Substitutions in a nanobody designed against a DUF1572 domain-containing protein

The starting design was a nanobody (VHH) that sat against a largely helical surface of its target, a DUF1572 domain-containing protein, using all three CDR loops and part of its framework.

Target sequence: MSNSTNFHADFIRNIRSKLEELKSDTKKAIMQMEEESICWSPNEQSNSVDVLVKHMSGNLISRWTDFLTTDGEKKDRDRDSEFESTIESREELLKVWENGCDAFFKAIDSIEEKHLLQTIYIRNKPHTVLEAIIRSITHISIHVGQVIYIAKQVTPEDKWTTLSIPKRKDKK

Starting design: EVQLVESGGGLVQPGRSLTLSCAASGFTVSSYLMGWYRQAPGKQRELVAAIWRELTAYADSVKGRFTISRDNAKNSIYLQMNSLRPEDTALYYCAAIDMDTGEIYWGQGTQVTVSS

Folding the sequences together gives this model.
């Protein structure tokens, strides 16, 4: 990784750092859940953790595979299947998450200075590469927040390790 | 409330210079990724210059001719446009990108017309 001080290098470094945090937080949340809870959802209108992870991974792979030369919504993406709860194994779910993140990391690491303000297309609508990156981070951040909320809800308080600064509590 | 107000647009001859200004309120410009976009007739809006943490980036079409700058005391950004060409004719927008949320705030735009 080059030791650069230009806008491109600084922007990519910051995005990469944020993605690493989101990747780690999602993994930590999944690791703290009971495996039986991975497919649980709060109600029929809400997504389970396995659905959220499938959706994030499918989105990232679609957006970032061959992103300079193909539309960010791939024809072979089966988006509807992402919203079906089908993954009961923690190990399988973590591999799905890793694959999605790897697609984004590979794209970010391939972006040169000349690409950053270049126009690409998502569902035939133009975006700069910079905008598309921010859009993906925002989308992932929302869903990672949902994953963490569900994981915390279904994990006993005494077994949960906070992913942020802990609340202060007086001892009894 | 976030507001961005552009000024400084106008009609200029090819080869001349123009400076655009964008005054921001409701946020601190140094806390955002600030940029200038332009939209030519019949074309999509494009990002031509950006500034973040004192670092700048430019679209290839304007490199060497346009300079973005930031004045934190006036809570403003500027676009110095030199060696203007007819293809630089566009509505120019100031934008602020919240790096934490992805929200983009837009000004109303200022017209730049480069014509003989």
């Amino acid at each position: 990784m080059s030791n650069s001080t230009n806008f491109h290098a600084d922007f990519i470094r910051n995005i990469r750092s944020k993605l690493e945090e989101l990747k780690s937080d999602t993994k930590k949340a999944i690791m703290q859940m009971e495996e039986e809870s991975i497919c649980w959802s709060p109600n029929e209108q809400s997504n389970s953790v396995d659905v959220l992870v499938k959706h994030m991974s499918g989105n990232l792979i679609s957006r970032w595979t061959d992103f300079l030369t193909t539309d960010g919504e791939k024809k072979d993406r089966d988006r509807d299947s992402e919203f079906e709860s089908t993954i009961e194994s923690r190990e399988e779910l973590l591999k799905v998450w890793e694959n999605g993140c790897d697609a984004f990391f590979k794209a970010i690491d391939s972006i040169e200075e000349k690409h950053l303000l270049q126009t690409i297309y998502i569902r035939n609508k133009p975006h700069t590469v910079l905008e598309a990156i921010i859009r993906s981070i925002t989308h992932i951040s929302i869903h990672v927040g949902q994953v963490i909320y569900i994981a915390k809800q279904v994990t006993p308080e005494d077994k949960w390790t906070t992913l942020s600064i802990p609340k202060r509590k007086d001892k009894k | 409330e976030v507001q961005l107000v552009e000024s400084g647009g106008g009609l200029v001859q090819p080869g001349r210079s123009l400076t655009l200004s964008c005054a921001a309120s409701g946020f601190t410009v140094s806390s955002y990724l600030m940029g200038w976009y332009r939209q030519a007739p019949g074309k999509q809006r494009e990002l031509v210059a950006a500034i973040w943490r004192e670092l700048t980036a430019y679209a290839d079409s304007v490199k060497g001719r346009f300079t973005i700058s930031r004045d934190n005391a006036k809570n403003s950004i500027y676009l110095q446009m030199n060696s203007l060409r007819p293809e630089d004719t566009a509505l120019y927008y100031c934008a602020a990108i919240d790096m934490d949320t992805g929200e983009i705030y837009w000004g109303q735009g200022t017209q730049v017309t480069v014509s003989s």

All structures and changes in binding described here were predicted, not measured. Residues are numbered sequentially along each chain, not by an antibody scheme.

Binder L33 in CDR1 and A50, W52, L55 and A57 in CDR2 gathered around target F7, while binder W52 and R53 made polar contacts with target D10. In CDR3, I97, M99 and T101 met target I134, F11 and T138, respectively. Framework residues Y37, Q44 and L47 rested on target E131, P126 and L117.

(1) The mutant with L to V at position 55 was predicted to bind less strongly than the starting design. The leucine had lain along target T5, N6, F7 and D10, and the shorter valine no longer reached T5. Binder W52 gained packing, but the salt bridge from binder R53 to target D10 was lost. Leucine was retained.

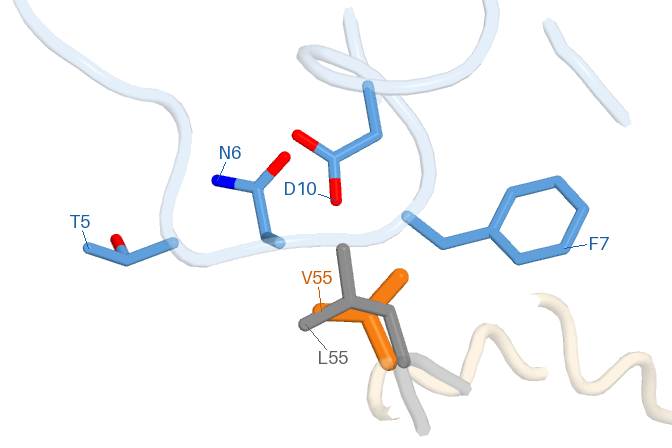
L to V at position 55 beside target T5, N6, F7 and D10, with the old side chain gray, the new one orange and target residues blue. Only one of the repeated predictions is pictured each time, with dashes for its possible hydrogen bonds; the discussion ignores those that don't recur across predictions.

(2) With W to F at position 52, the binder was expected to bind far worse. Tryptophan had touched target F7 and hydrogen-bonded to D10. Phenylalanine is smaller and lacks the ring NH, but the mutant could not be placed reliably, so the cause remained uncertain.

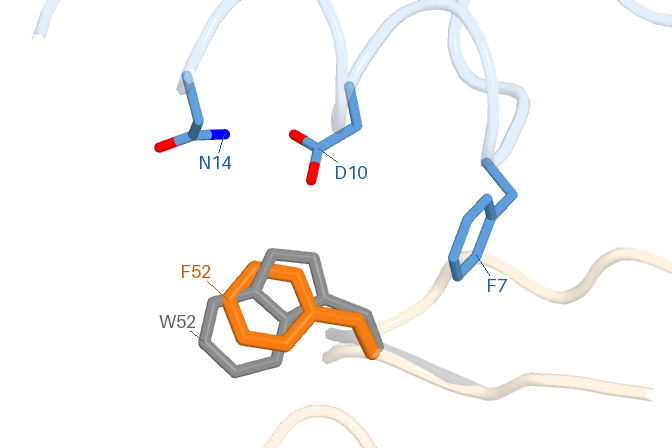
W to F at position 52, laid onto the earlier design's pose, with target F7, D10 and N14.

(3) For R to N at position 53, the prediction was improved binding. The salt bridge to target D10 became a hydrogen bond, while in CDR3, I104 gained contact with target E131 and I97 left target I134. A short amide may engage D10 with less loss of flexibility than a long arginine. This mutant became the best design so far.

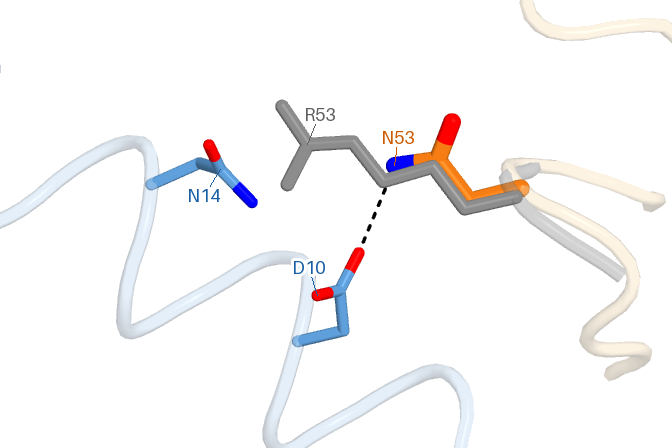
R to N at position 53, with target D10 and N14.

(4) G to V at position 102 made predicted binding much weaker. This CDR3 glycine had only grazed target I134 and T138. Valine packed against I134 and I137 and made a backbone hydrogen bond to T138, but binder T101 lost its own bond to that residue, and binder L33 and I104 lost packing. A side chain here probably displaced the loop.

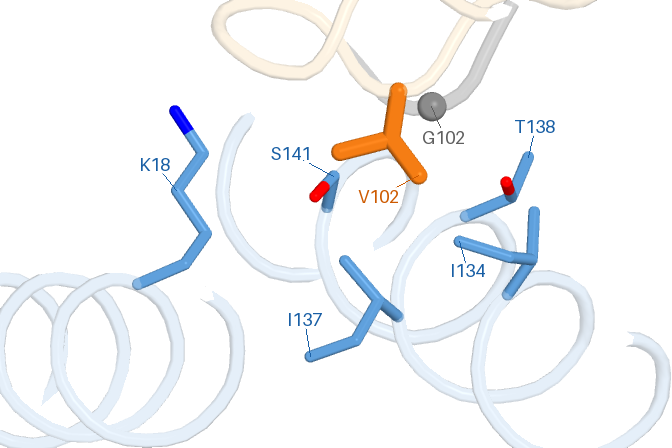
G to V at position 102, with the old binder laid onto the new pose, near target K18, I134, I137, T138 and S141.

(5) In silico, D to N at position 98 left affinity about the same. The aspartate had brushed target I134, and the asparagine made no lasting contact, suggesting that the charge mattered little. The substitution was not carried forward.

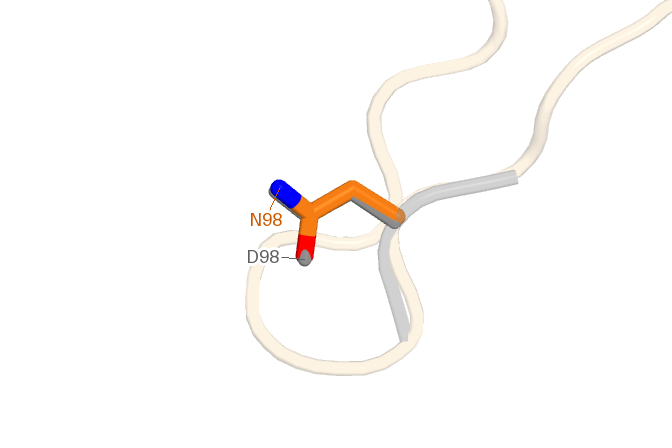
D to N at position 98, with no target residue close enough to be drawn.

(6) I to V at position 104 rendered the modelled binder less sticky toward the target. Isoleucine had rested against target E131, whereas valine, one carbon smaller, held no steady contact. The extra reach appeared to be useful.

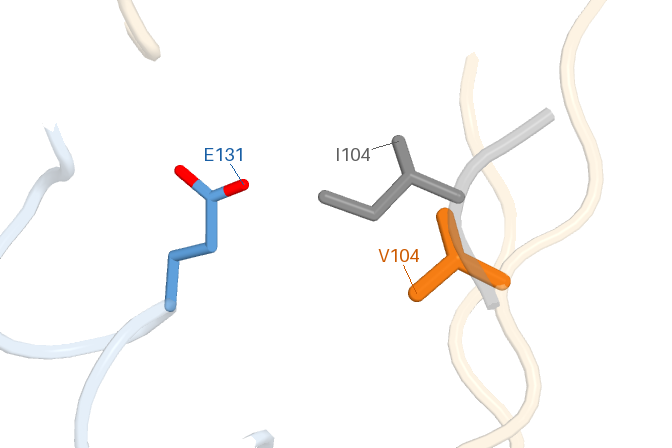
I to V at position 104, with target E131.

(7) The mutant with A to F at position 50 was computed to bind far less strongly than the best design so far. Alanine had sat directly against target F7, and no dependable pose emerged with phenylalanine. A space suited to a methyl group probably could not hold a ring.

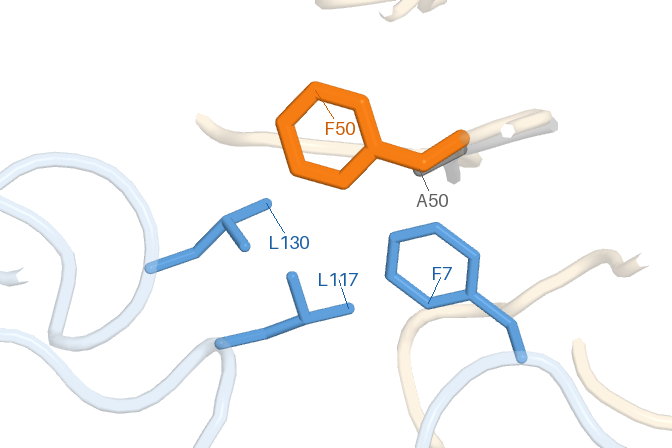
A to F at position 50, with target F7, L117 and L130.

(8) Given L to I at position 33 and A to F at position 59, the binder was predicted to bind better. Binder I33 kept the contacts with target F7 and F11 but not L130. Binder F59 packed against target L117, which alanine had hardly reached, plausibly burying more hydrophobic surface. This mutant alone could not separate the two effects, and both substitutions were carried forward.

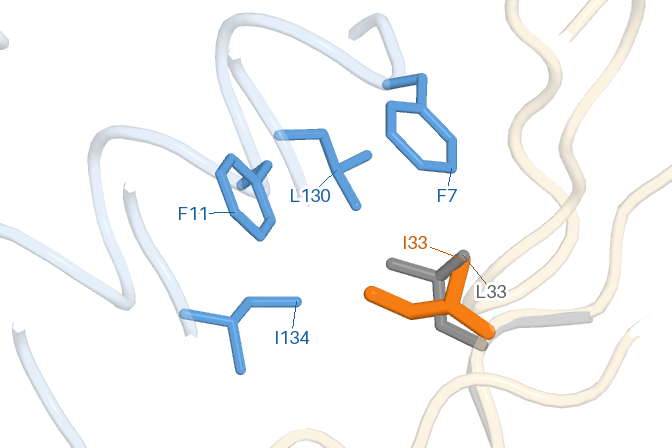
L to I at position 33, with target F7, F11, L130 and I134.

(9) For W to I at position 52 with A to L at position 57, the prediction was severely impaired binding. Both original residues had touched target F7, and the mutant had no trustworthy pose. The fit around that ring may have been disturbed, but neither substitution could be singled out.

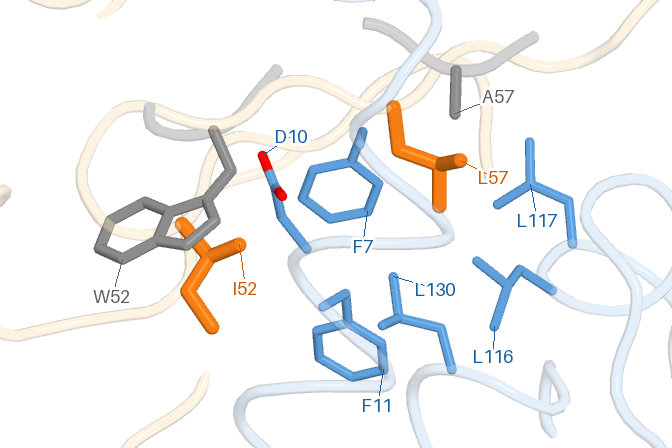
W to I at position 52 and A to L at position 57, with target F7, D10, F11, L116, L117 and L130.

(10) I to L at position 33 together with L to F at position 55 made computed binding much weaker. Binder L33 still met target F7 and F11, and binder F55 added target S4 to the earlier contacts. Binder L47 lost contact with target T128, but these small changes did not explain so large a drop.

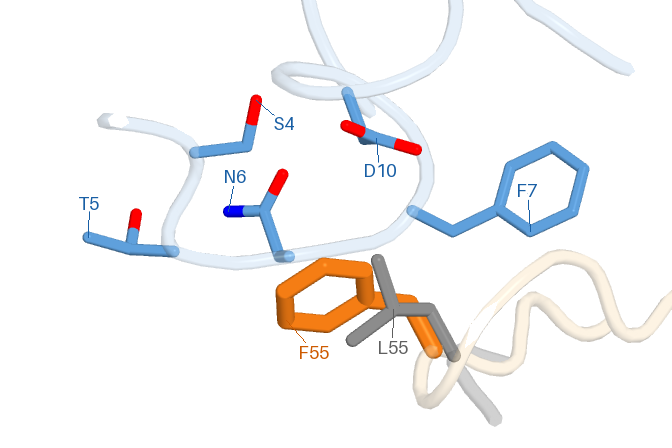
L to F at position 55, with target S4, T5, N6, F7 and D10.

(11) In silico, T to S at position 56 did not appreciably alter affinity. Both residues only skimmed target F7, so the threonine methyl group seemed to contribute little. Threonine was kept.

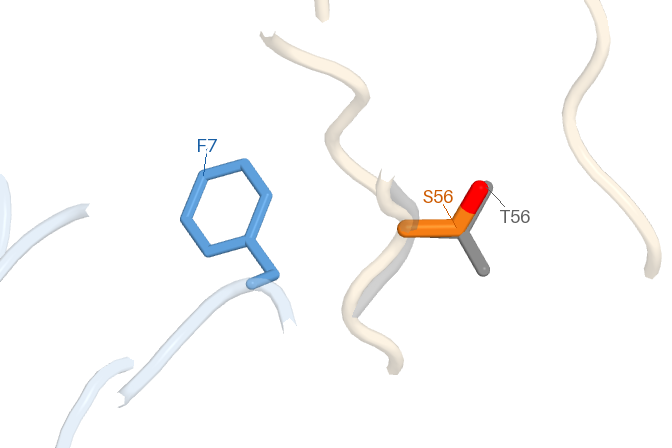
T to S at position 56, with target F7.

(12) A to Y at position 50 with W to Y at position 52 greatly loosened the binder's predicted hold on the target. Both positions had bordered target F7, and the mutant could not be positioned with confidence. Crowding at position 50 would agree with mutant 7, although losing the tryptophan may also have contributed.

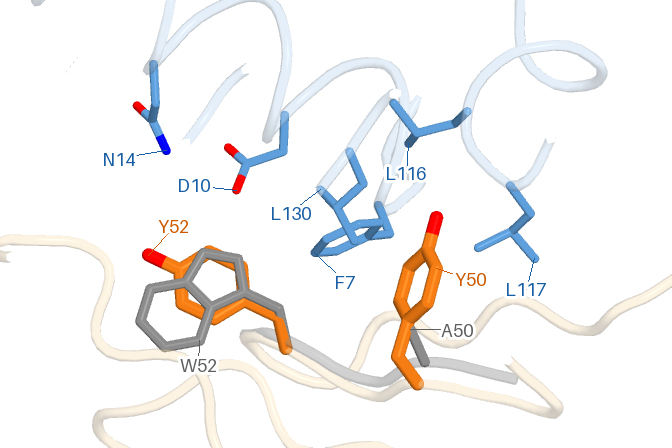
A to Y at position 50 and W to Y at position 52, with target F7, D10, N14, L116, L117 and L130.

(13) The mutant with A to I at position 57 was predicted to bind more strongly than the best design so far. Alanine had reached only target F7, while isoleucine also met E113, L116 and L117. The branched hydrocarbon apparently filled a mostly hydrophobic gap beside F7. The substitution was carried forward.

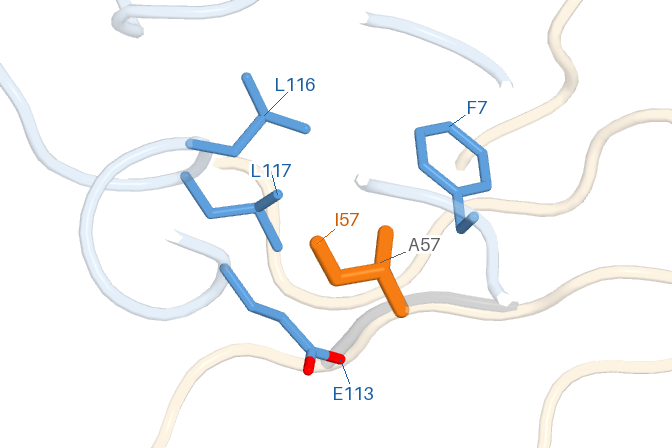
A to I at position 57, with target F7, E113, L116 and L117.

(14) With T to Y at position 56, the binder was expected to bind far worse. Threonine had made only glancing contact with target F7, and the mutant gave no reliable pose. Since serine had been tolerated, the bulky ring may have distorted CDR2, though no contacts were available to show this.

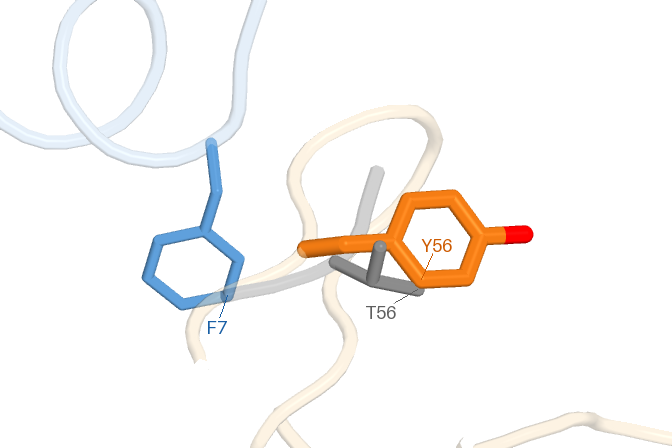
T to Y at position 56, laid onto the earlier design's pose, with target F7.

(15) For I to L at position 33, the prediction was essentially unaltered binding. Leucine added target L130 to the contacts with F7 and F11, and binder Q44 and I97 gained packing, without evident benefit. This suggested that binder F59 had driven the gain in mutant 8 and F55 the loss in mutant 10, although position 57 had since changed. I33 was retained.

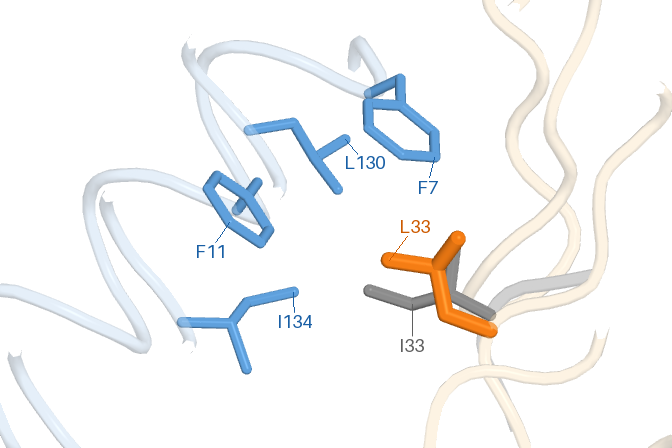
I to L at position 33, with target F7, F11, L130 and I134.

(16) G to L at position 102 made predicted binding much weaker. Glycine had lain lightly against target I134 and T138, and no convincing pose was found with leucine. As with valine, the loop appeared to need either the small size or the backbone freedom of glycine.

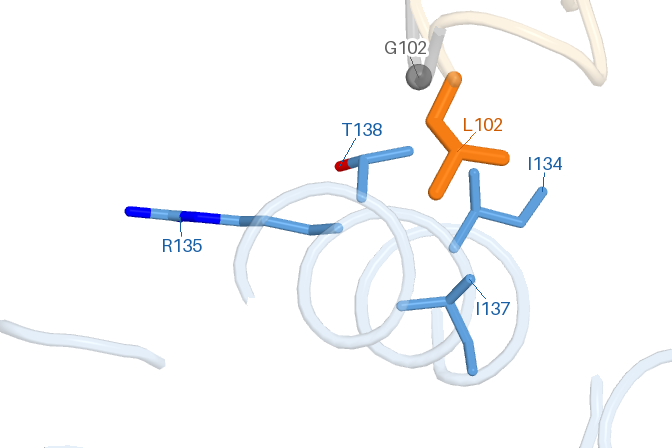
G to L at position 102, laid onto the earlier design's pose, with target I134, R135, I137 and T138.

(17) In silico, W to R at position 52 left affinity roughly unchanged. Arginine preserved the packing against target F7 and formed a salt bridge with D10, while binder N53 lost its hydrogen bond to that aspartate. Like tryptophan, and unlike phenylalanine, arginine combines a packing surface with a hydrogen-bond donor, which may explain why it was tolerated. Tryptophan was kept.

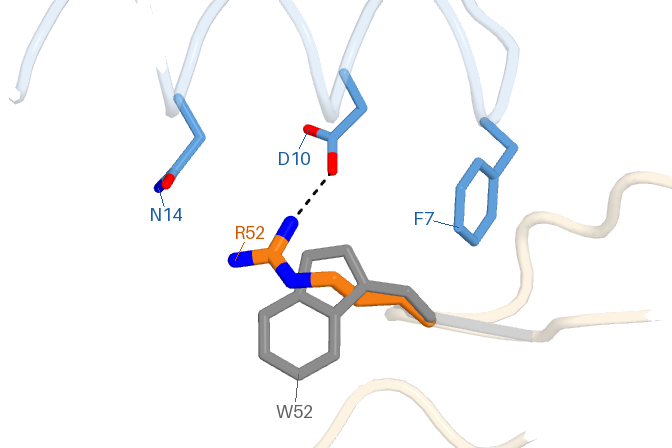
W to R at position 52, with target F7, D10 and N14.

The best design overall was mutant 13, which carried L to I at position 33, R to N at position 53, A to I at position 57 and A to F at position 59. It was predicted to bind far better than the starting design, and its interface was modelled with confidence.

Final design: EVQLVESGGGLVQPGRSLTLSCAASGFTVSSYIMGWYRQAPGKQRELVAAIWNELTIYFDSVKGRFTISRDNAKNSIYLQMNSLRPEDTALYYCAAIDMDTGEIYWGQGTQVTVSS

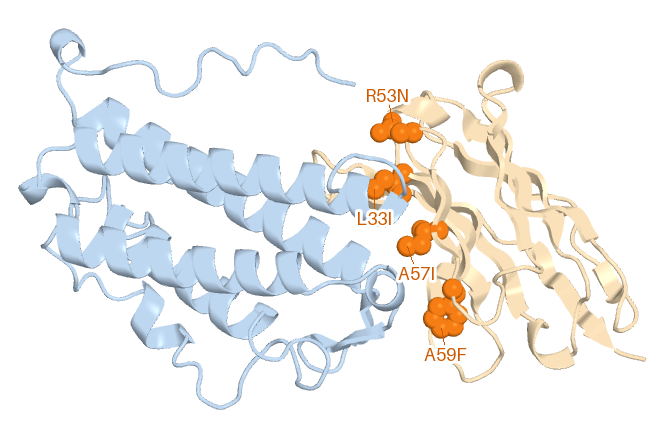
The final complex, with the target pale blue, the binder pale orange and the side chains that differ from the start as orange spheres.

The predictions favored a closely fitted hydrophobic surround for target F7: isoleucine or leucine at binder position 33, alanine at 50, leucine at 55 and isoleucine at 57, with phenylalanine at 59 probably helping to cover target L117. Near target D10, they favored tryptophan or arginine at binder position 52 and asparagine over arginine at 53. In CDR3, they preferred glycine at 102 and isoleucine at 104, which reached target E131. Binder Y37, Q44, L47 and M99 also supported the final interface, as did a salt bridge from binder D100 to target K18, but these positions were not varied. The predictions disfavored shortening to valine at 55 or 104, phenylalanine at 52, branched hydrophobic side chains at 102, and aromatic rings at 50, 56 and probably 55.